Side-chain chemistry of a nanobody against a bacterial M15A peptidase domain

The chosen site on this bacterial peptidase M15A C-terminal domain-containing protein poses a mixed chemical problem. Exposed hydrophobic side chains lie among charged residues and loops with accessible backbone, so a binder must cover nonpolar surface while finding partners for the polar groups it buries. The structures and the changes in binding described here are computational predictions, and no measurement has confirmed them.

The target sequence is MKYFKMSEFNCKETGENEMDIHFLRRLDRLRELCKFPFVINSGFRSKKHSVEKVKSMPGTHTMGIAADVKVLNASQRYKLLKHAYAMGFKGIGIAKGFVHVDDRVTESKSWIY

The starting design, a 123-residue nanobody, is QVQLQESGGGLVQPGGSLRLSCAASGDKISKYQVGWYRQAPGHQRELVAVKSEDGIEIYTESVKGRFTISRDNARKMVYLQMNSLKPEDTAVYYCNAQRLVTVSGRKRREGYWGQGTQVTVSS

Structure prediction before any mutation:
Amino acid sequence: MKYFKMSEFNCKETGENEMDIHFLRRLDRLRELCKFPFVINSGFRSKKHSVEKVKSMPGTHTMGIAADVKVLNASQRYKLLKHAYAMGFKGIGIAKGFVHVDDRVTESKSWIY
Amino acid sequence: QVQLQESGGGLVQPGGSLRLSCAASGDKISKYQVGWYRQAPGHQRELVAVKSEDGIEIYTESVKGRFTISRDNARKMVYLQMNSLKPEDTAVYYCNAQRLVTVSGRKRREGYWGQGTQVTVSS
Repeated sequence: MKYFKMSEFNCKETGENEMDIHFLRRLDRLRELCKFPFVINSGFRSKKHSVEKVKSMPGTHTMGIAADVKVLNASQRYKLLKHAYAMGFKGIGIAKGFVHVDDRVTESKSWIY
Repeated sequence: QVQLQESGGGLVQPGGSLRLSCAASGDKISKYQVGWYRQAPGHQRELVAVKSEDGIEIYTESVKGRFTISRDNARKMVYLQMNSLKPEDTAVYYCNAQRLVTVSGRKRREGYWGQGTQVTVSS
């Protein structure tokens, strides 16, 4: 990876990291296109993570194919959304302070938090 | 399904080398992202090195330049060459194989672990 250390994607609650390398390569390219530093608010999540343990089905973070990327302003949000859509990330969640991207295989979805 | 068994751990002095082996049985290992993880007493299991099915390697920073992950798909083996060992490398080392599969139009993560092999680095 050109822009990330693997430890940036460790589960915040357990320290585990079972990220999919192909997703990480796509995220690395997304960061290159966006031309601003990415801060990873969340990467891998263990099944034991407080958000994940209540789910009946594993989420995209538990599958190792998702990341929540911090955005500081409207410019960073716009660039991230523009390039994430263009690269075909199928799950895109929009929050005030971050954008979630994932490589789900189900139908493409965007949502707000 | 994949079963994994590690070997090659042991006691070594600082600066020494070990080669860990992981024998896979069952499904072809060539379809999997393979990896080595370690857990020291009182610590969470941490990633050491991973290698994709198409050969991309990623290492944690503390082992970069000292450790090398490799695989032999024909023999169903995964290796970790560990050079310039330090006391902080002391841990149980686990082999991992994982992939994403599509079953009935849904993506699932398959992940398999070995039982671990002890590496102890002490003077």

Residues are numbered sequentially along each chain, without an antibody numbering scheme. In the starting complex, the nanobody's CDR1 and CDR2 gather around the target's helical Ile21, while CDR3 reaches Glu18, Asp20, Met63 and Val105. Every replacement is made in the nanobody, on the best design so far.

The first variant, S52Q, replaces a CDR2 serine that rests against the target's Ile21. It is predicted to make the nanobody a far poorer binder. No reliable complex emerges, which suggests that the longer glutamine does not fit beside Ile21.

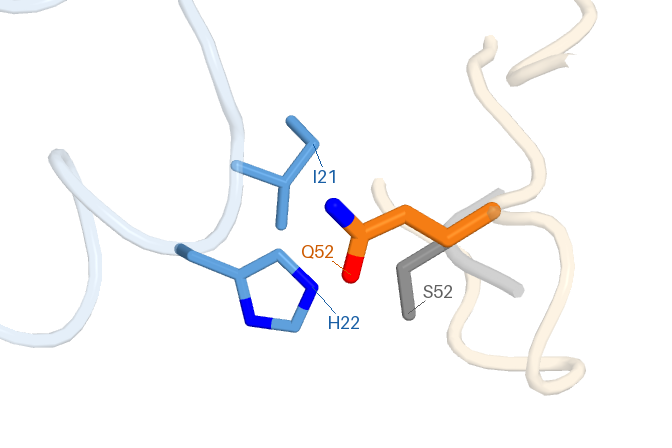
S52Q near the target's Ile21 and His22, with the old side chain in gray, the new one in orange and target residues in blue. Only one of the repeated predictions is pictured each time, with dashes for its possible hydrogen bonds; a bond that most other predictions lack is treated as absent in the text.

R106W alters a CDR3 arginine that only grazes the target's Val105. Predicted binding deteriorates sharply, and the nanobody finds no dependable placement. So faint an original contact does not explain the loss, though a bulky indole may disturb the loop.

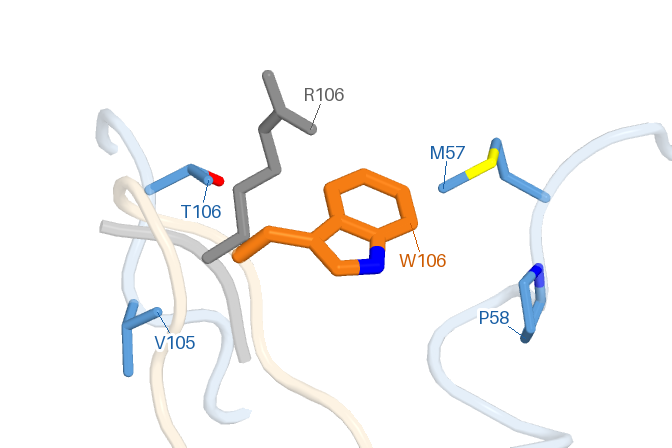
R106W with the target's Met57, Pro58, Val105 and Thr106.

R106L puts leucine in place of the same lightly touching arginine. Once it is in the sequence, affinity is expected to be lower. Leucine brushes the target's Val105 and Thr106, while the nanobody's Glu53 stops packing against target His22. Since both hydrophobic replacements fare poorly, the arginine's charge or flexibility may matter.

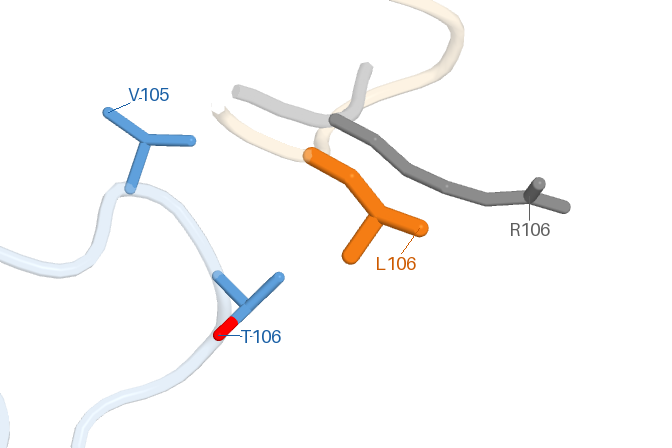
R106L with the target's Val105 and Thr106.

D54N and G105L come together. Asp54 in CDR2 skims the target's His22 and Arg25, and Gly105 in CDR3 skims its Val105 and Thr106. Against the best design so far, modelled binding is weaker. Asn54 retains only the touch on His22, Leu105 adds no real packing, and the nanobody's Gln98 loses hold of target Glu18. The cost cannot be assigned to either replacement.

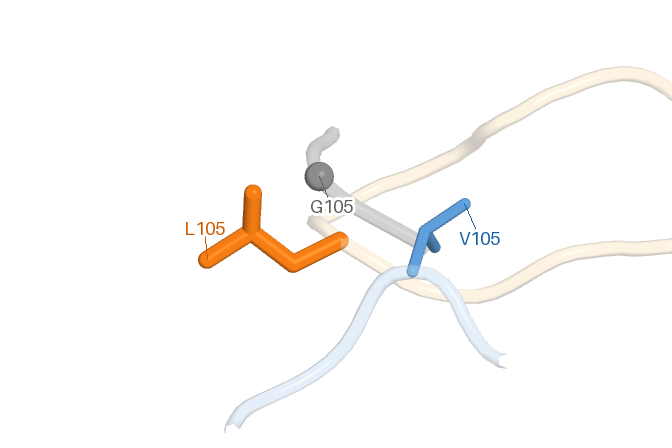
G105L with the target's Val105.

I58G and L100Y change CDR2's Ile58, which lies against the target's Met1, Met6 and Ile21, and CDR3's Leu100, which lies against its Asp20. The computed result is much weaker binding, with no trustworthy arrangement of the complex. Glycine plausibly leaves a hydrophobic gap and tyrosine may crowd its neighbours, but their effects are not separated.

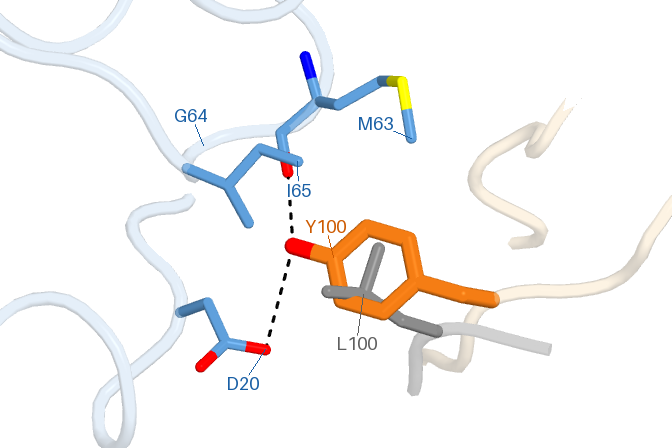
L100Y with the target's Asp20, Met63, Gly64 and Ile65.

I58L and R106H revisit the isoleucine on that hydrophobic patch and the arginine at the edge of target Val105. The pair is predicted to make a poorer binder. Leu58 keeps the isoleucine's partners, whereas His106 has no lasting contact. The nanobody's Arg109 gains a hydrogen bond to the backbone of target Met63, but Gln98 again releases Glu18. Losing Arg106 could be enough, although the leucine may contribute.

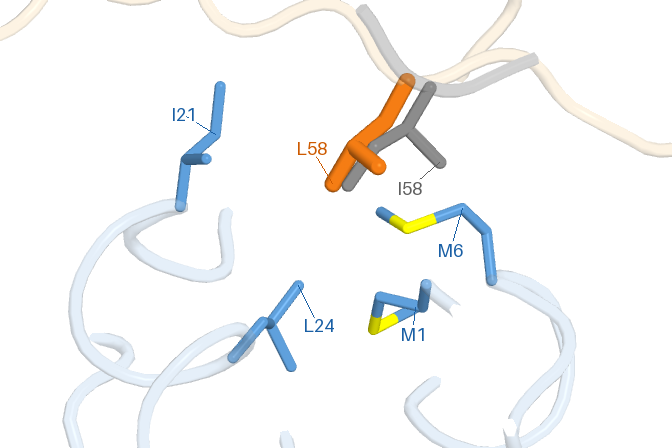
I58L with the target's Met1, Met6, Ile21 and Leu24.

D54Q and Q98Y replace the peripheral Asp54 and CDR3's Gln98, which packs against target Glu18 and hydrogen-bonds to its backbone. Predicted binding persists essentially unchanged. Gln54 grazes the target's His22, Tyr98 hydrogen-bonds to Asp20, and Arg109 now bonds to the Glu18 backbone. Meanwhile the nanobody's Gln33 loses its bond to the Met19 backbone, and Glu53 and Trp113 lose their packing on His22 and Glu18. Gains and losses appear to cancel, and the starting design is kept.

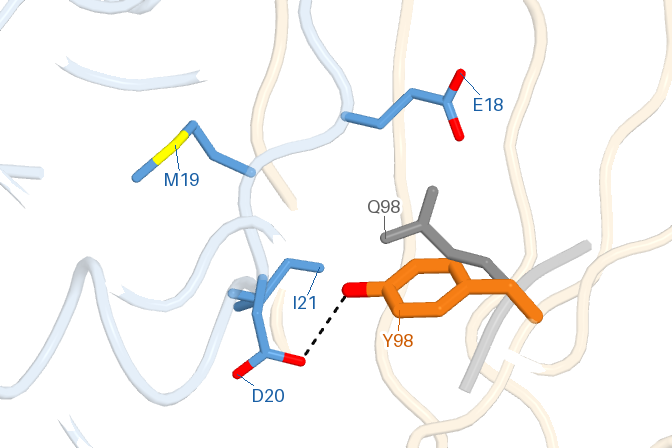
Q98Y with the target's Glu18, Met19, Asp20 and Ile21.

D54F acts alone on the aspartate beside the target's His22 and Arg25. With it in the sequence, affinity is expected to be far lower, and no convincing complex forms. Because glutamine was tolerated here in a pair, lost charge seems a less likely cause than a large nonpolar ring at a polar rim.

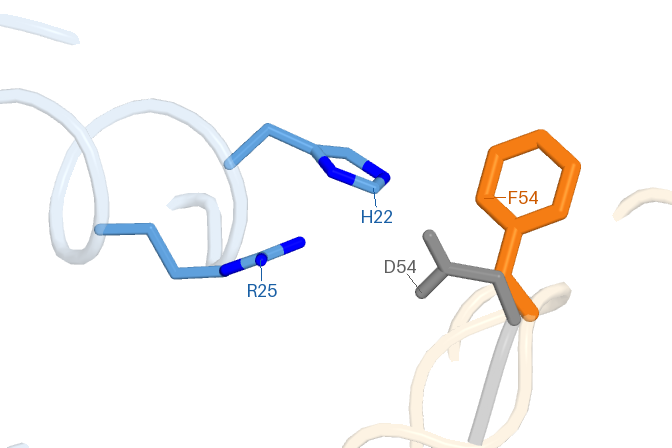
D54F with the target's His22 and Arg25.

Q33I replaces a CDR1 glutamine that leans on target Ile21 and hydrogen-bonds to the backbone of Met19 and Ile21. Compared with the best design so far, modelled binding is much weaker. The nanobody has no well-defined position, probably because isoleucine would cover those backbone groups without being able to bond to them.

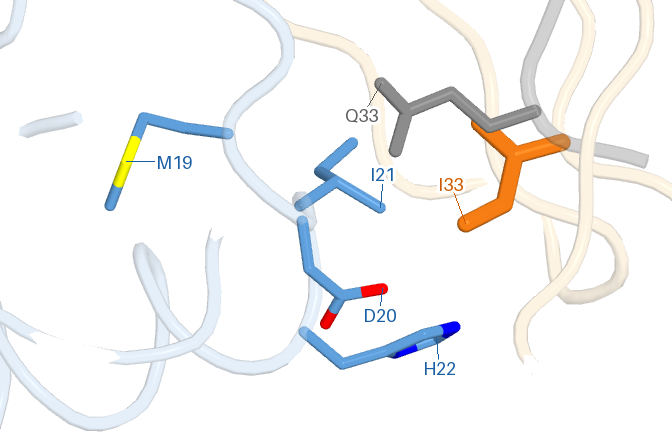
Q33I with the target's Met19, Asp20, Ile21 and His22.

I58V and G105P shorten the side chain on the target's Met1, Met6 and Ile21 and stiffen the glycine near its Val105 and Thr106. Weaker binding is computed. Val58 no longer reaches Met1, and Pro105 brushes only Thr106. Either the reduced packing or the constrained loop could be responsible.

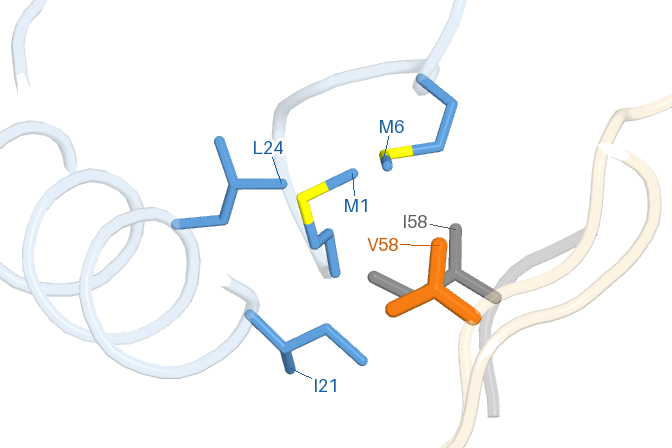
I58V with the target's Met1, Met6, Ile21 and Leu24.

Q98H again replaces the glutamine that holds target Glu18. It is predicted to leave the nanobody an equivalent binder and is not carried forward. Histidine makes only glancing contact with Glu18, Met19 and Asp20, so the glutamine's backbone hydrogen bond appears dispensable.

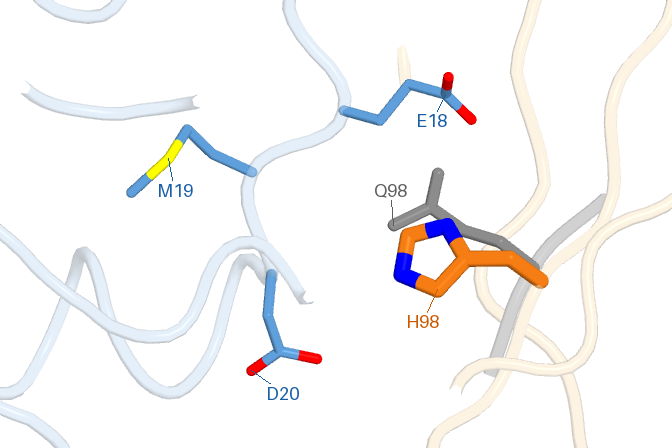
Q98H with the target's Glu18, Met19 and Asp20.

K107R exchanges a CDR3 lysine that lies across the target's Met63 and Val105. Predicted binding improves, and this variant becomes the best design so far. Arginine preserves the packing and adds a hydrogen bond to the backbone of target Asp103. Its longer reach and guanidinium group probably supply a bond that lysine does not make.

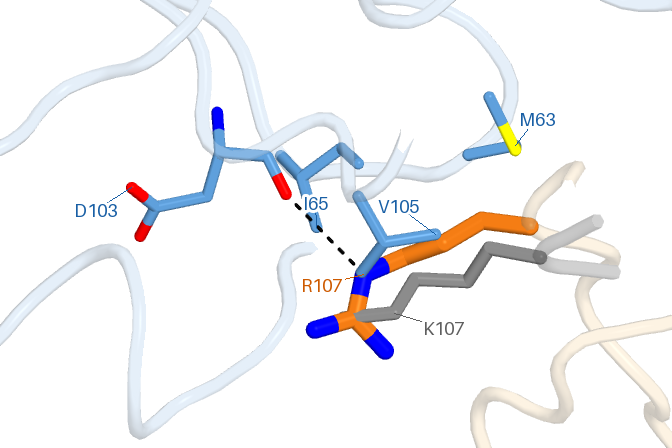
K107R with the target's Met63, Ile65, Asp103 and Val105.

R107E reverses the charge of that arginine, with its packing and its bond to Asp103. Once glutamate is present, affinity is expected to be much lower. Yet it packs against the target's Met63, Ile65, Arg104 and Val105 and bonds to the Val105 backbone, while the nanobody's Leu100 gains contact with Met63. The wider contact evidently does not compensate, perhaps because a carboxylate is costly to bury near Asp103 and cannot donate the lost hydrogen bond.

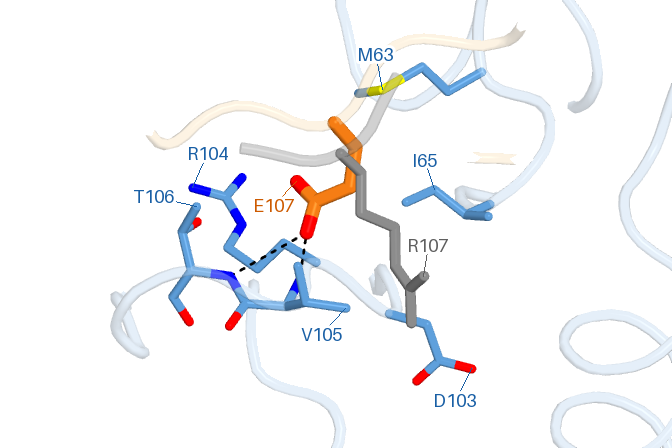
R107E with the target's Met63, Ile65, Asp103, Arg104, Val105 and Thr106.

T102I changes a CDR3 threonine that scarcely reaches target Val105. Against the best design so far, modelled binding is stronger, and the replacement is retained alongside K107R. Isoleucine packs properly on Val105. It keeps threonine's branched shape while exchanging the hydroxyl for more hydrocarbon, which likely suits this nonpolar partner.

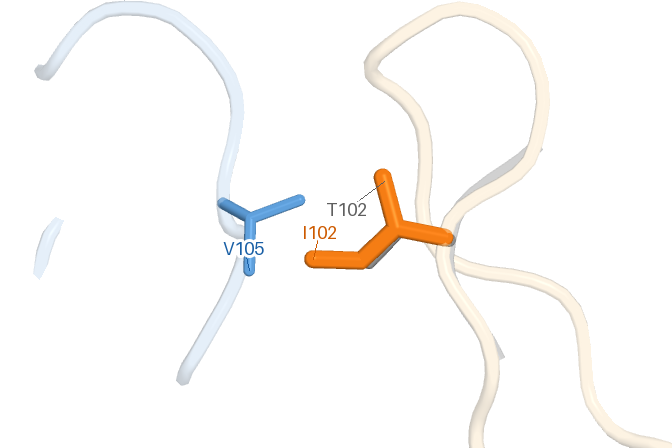
T102I with the target's Val105.

R108I and R109Y remove neighbouring CDR3 arginines. Arg108 skims the target's Met57 and Met63. Arg109 now packs on Glu18, Phe44 and Met63, forms a salt bridge with Glu18 and bonds to the Thr62 backbone. Much weaker binding is computed, without a credible bound structure. The lost salt bridge is the natural suspect, but the pair does not isolate it.

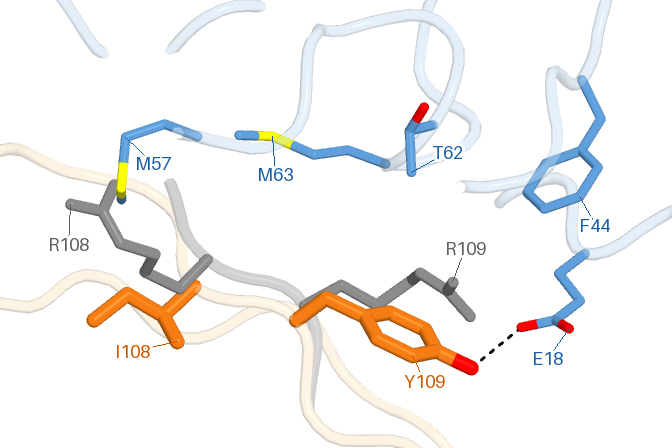
R109Y and R108I with the target's Glu18, Phe44, Met57, Thr62 and Met63.

G105Y replaces only the glycine bordering the target's Val105 and Thr106. It is predicted to make a poorer binder. Tyrosine touches those residues just as faintly, so the contacts offer no explanation; a large side chain may hinder the turn of the loop.

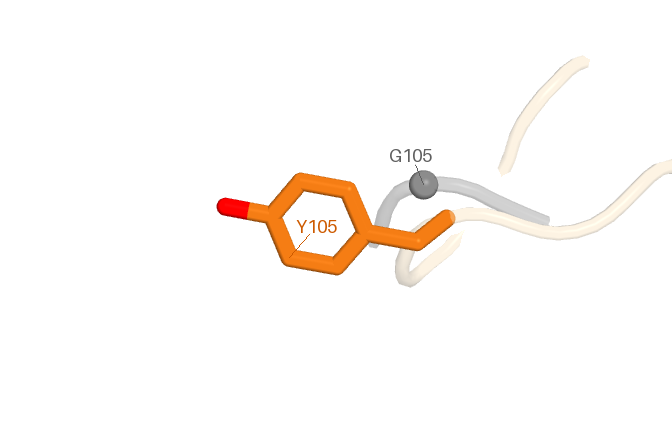
G105Y, with no target residue close enough to be drawn.

Q98R and G111Q alter CDR3's Gln98, still bonded to the backbone of target Glu18, and Gly111, which has no persistent contact. Predicted binding improves, and both are carried forward. Arg98 packs on Glu18 and bonds to the Met19 backbone, while Gln111 hydrogen-bonds to Glu18. The nanobody's Gln33 trades the Met19 backbone for Asp20, its Gln44 stops packing on Thr14, and its Arg109 releases Thr62. Extra hydrogen-bond donors and positive charge plausibly complement this acidic stretch, though neither replacement can take the credit alone.

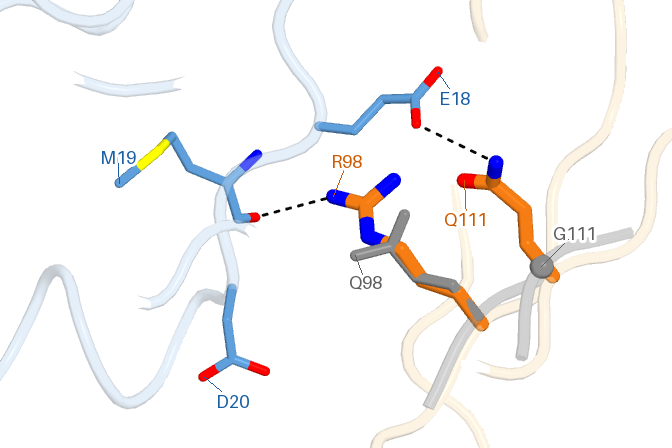
Q98R and G111Q with the target's Glu18, Met19 and Asp20.

G105S and R108N replace the glycine near the target's Val105 and Thr106 and the arginine that skims its Met57 and Met63. With both in the sequence, affinity is expected to be about the same, and neither is kept. Ser105 grazes Thr106, and Asn108 makes no stable contact. A small residue thus seems acceptable at 105, and Arg108 appears expendable, which strengthens the suspicion that Arg109 mattered in the earlier pair.

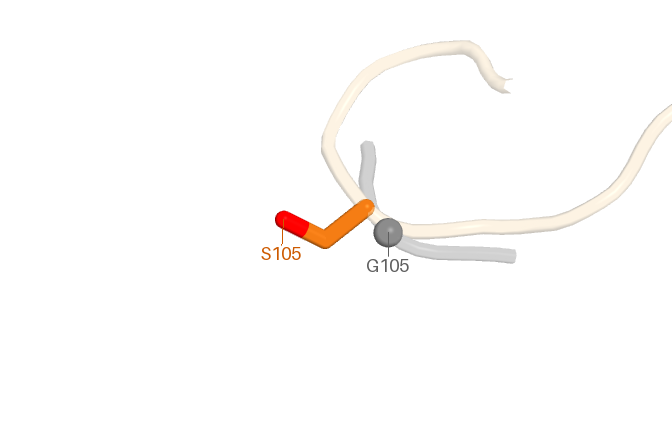
G105S, with no target residue near enough to be drawn.

The best design overall carries Q98R, T102I, K107R and G111Q, all in CDR3. It is predicted to bind far better than the starting design, and its interface is modelled with confidence.

Its sequence is QVQLQESGGGLVQPGGSLRLSCAASGDKISKYQVGWYRQAPGHQRELVAVKSEDGIEIYTESVKGRFTISRDNARKMVYLQMNSLKPEDTAVYYCNARRLVIVSGRRRREQYWGQGTQVTVSS

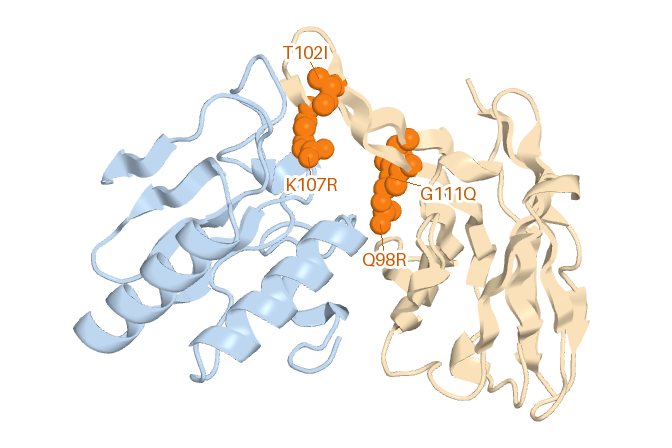
The whole final complex, with the target in pale blue, the nanobody in pale orange and the side chains that differ from the start as orange spheres.

For this target, the predictions favor a close fit around Ile21, with the nanobody's small Ser52, its hydrogen-bonding Gln33, and Ile58 extending to Met1 and Met6. They favor positive charge and hydrogen-bond donors along the target's Glu18 to Asp20, supplied by Arg109 and the combination of Arg98 and Gln111. At the target's Met63 and Val105, they favor nonpolar packing, with Ile102 on the valine and Arg107 spanning both while bonding to the Asp103 backbone. They also favor keeping nanobody position 54 polar, 105 small and 106 an arginine, although these hardly touch the target. They disfavor a longer side chain at 52, a nonpolar one at 33, a negative charge at 107, and bulky hydrophobic residues at the rim that find nothing to pack against.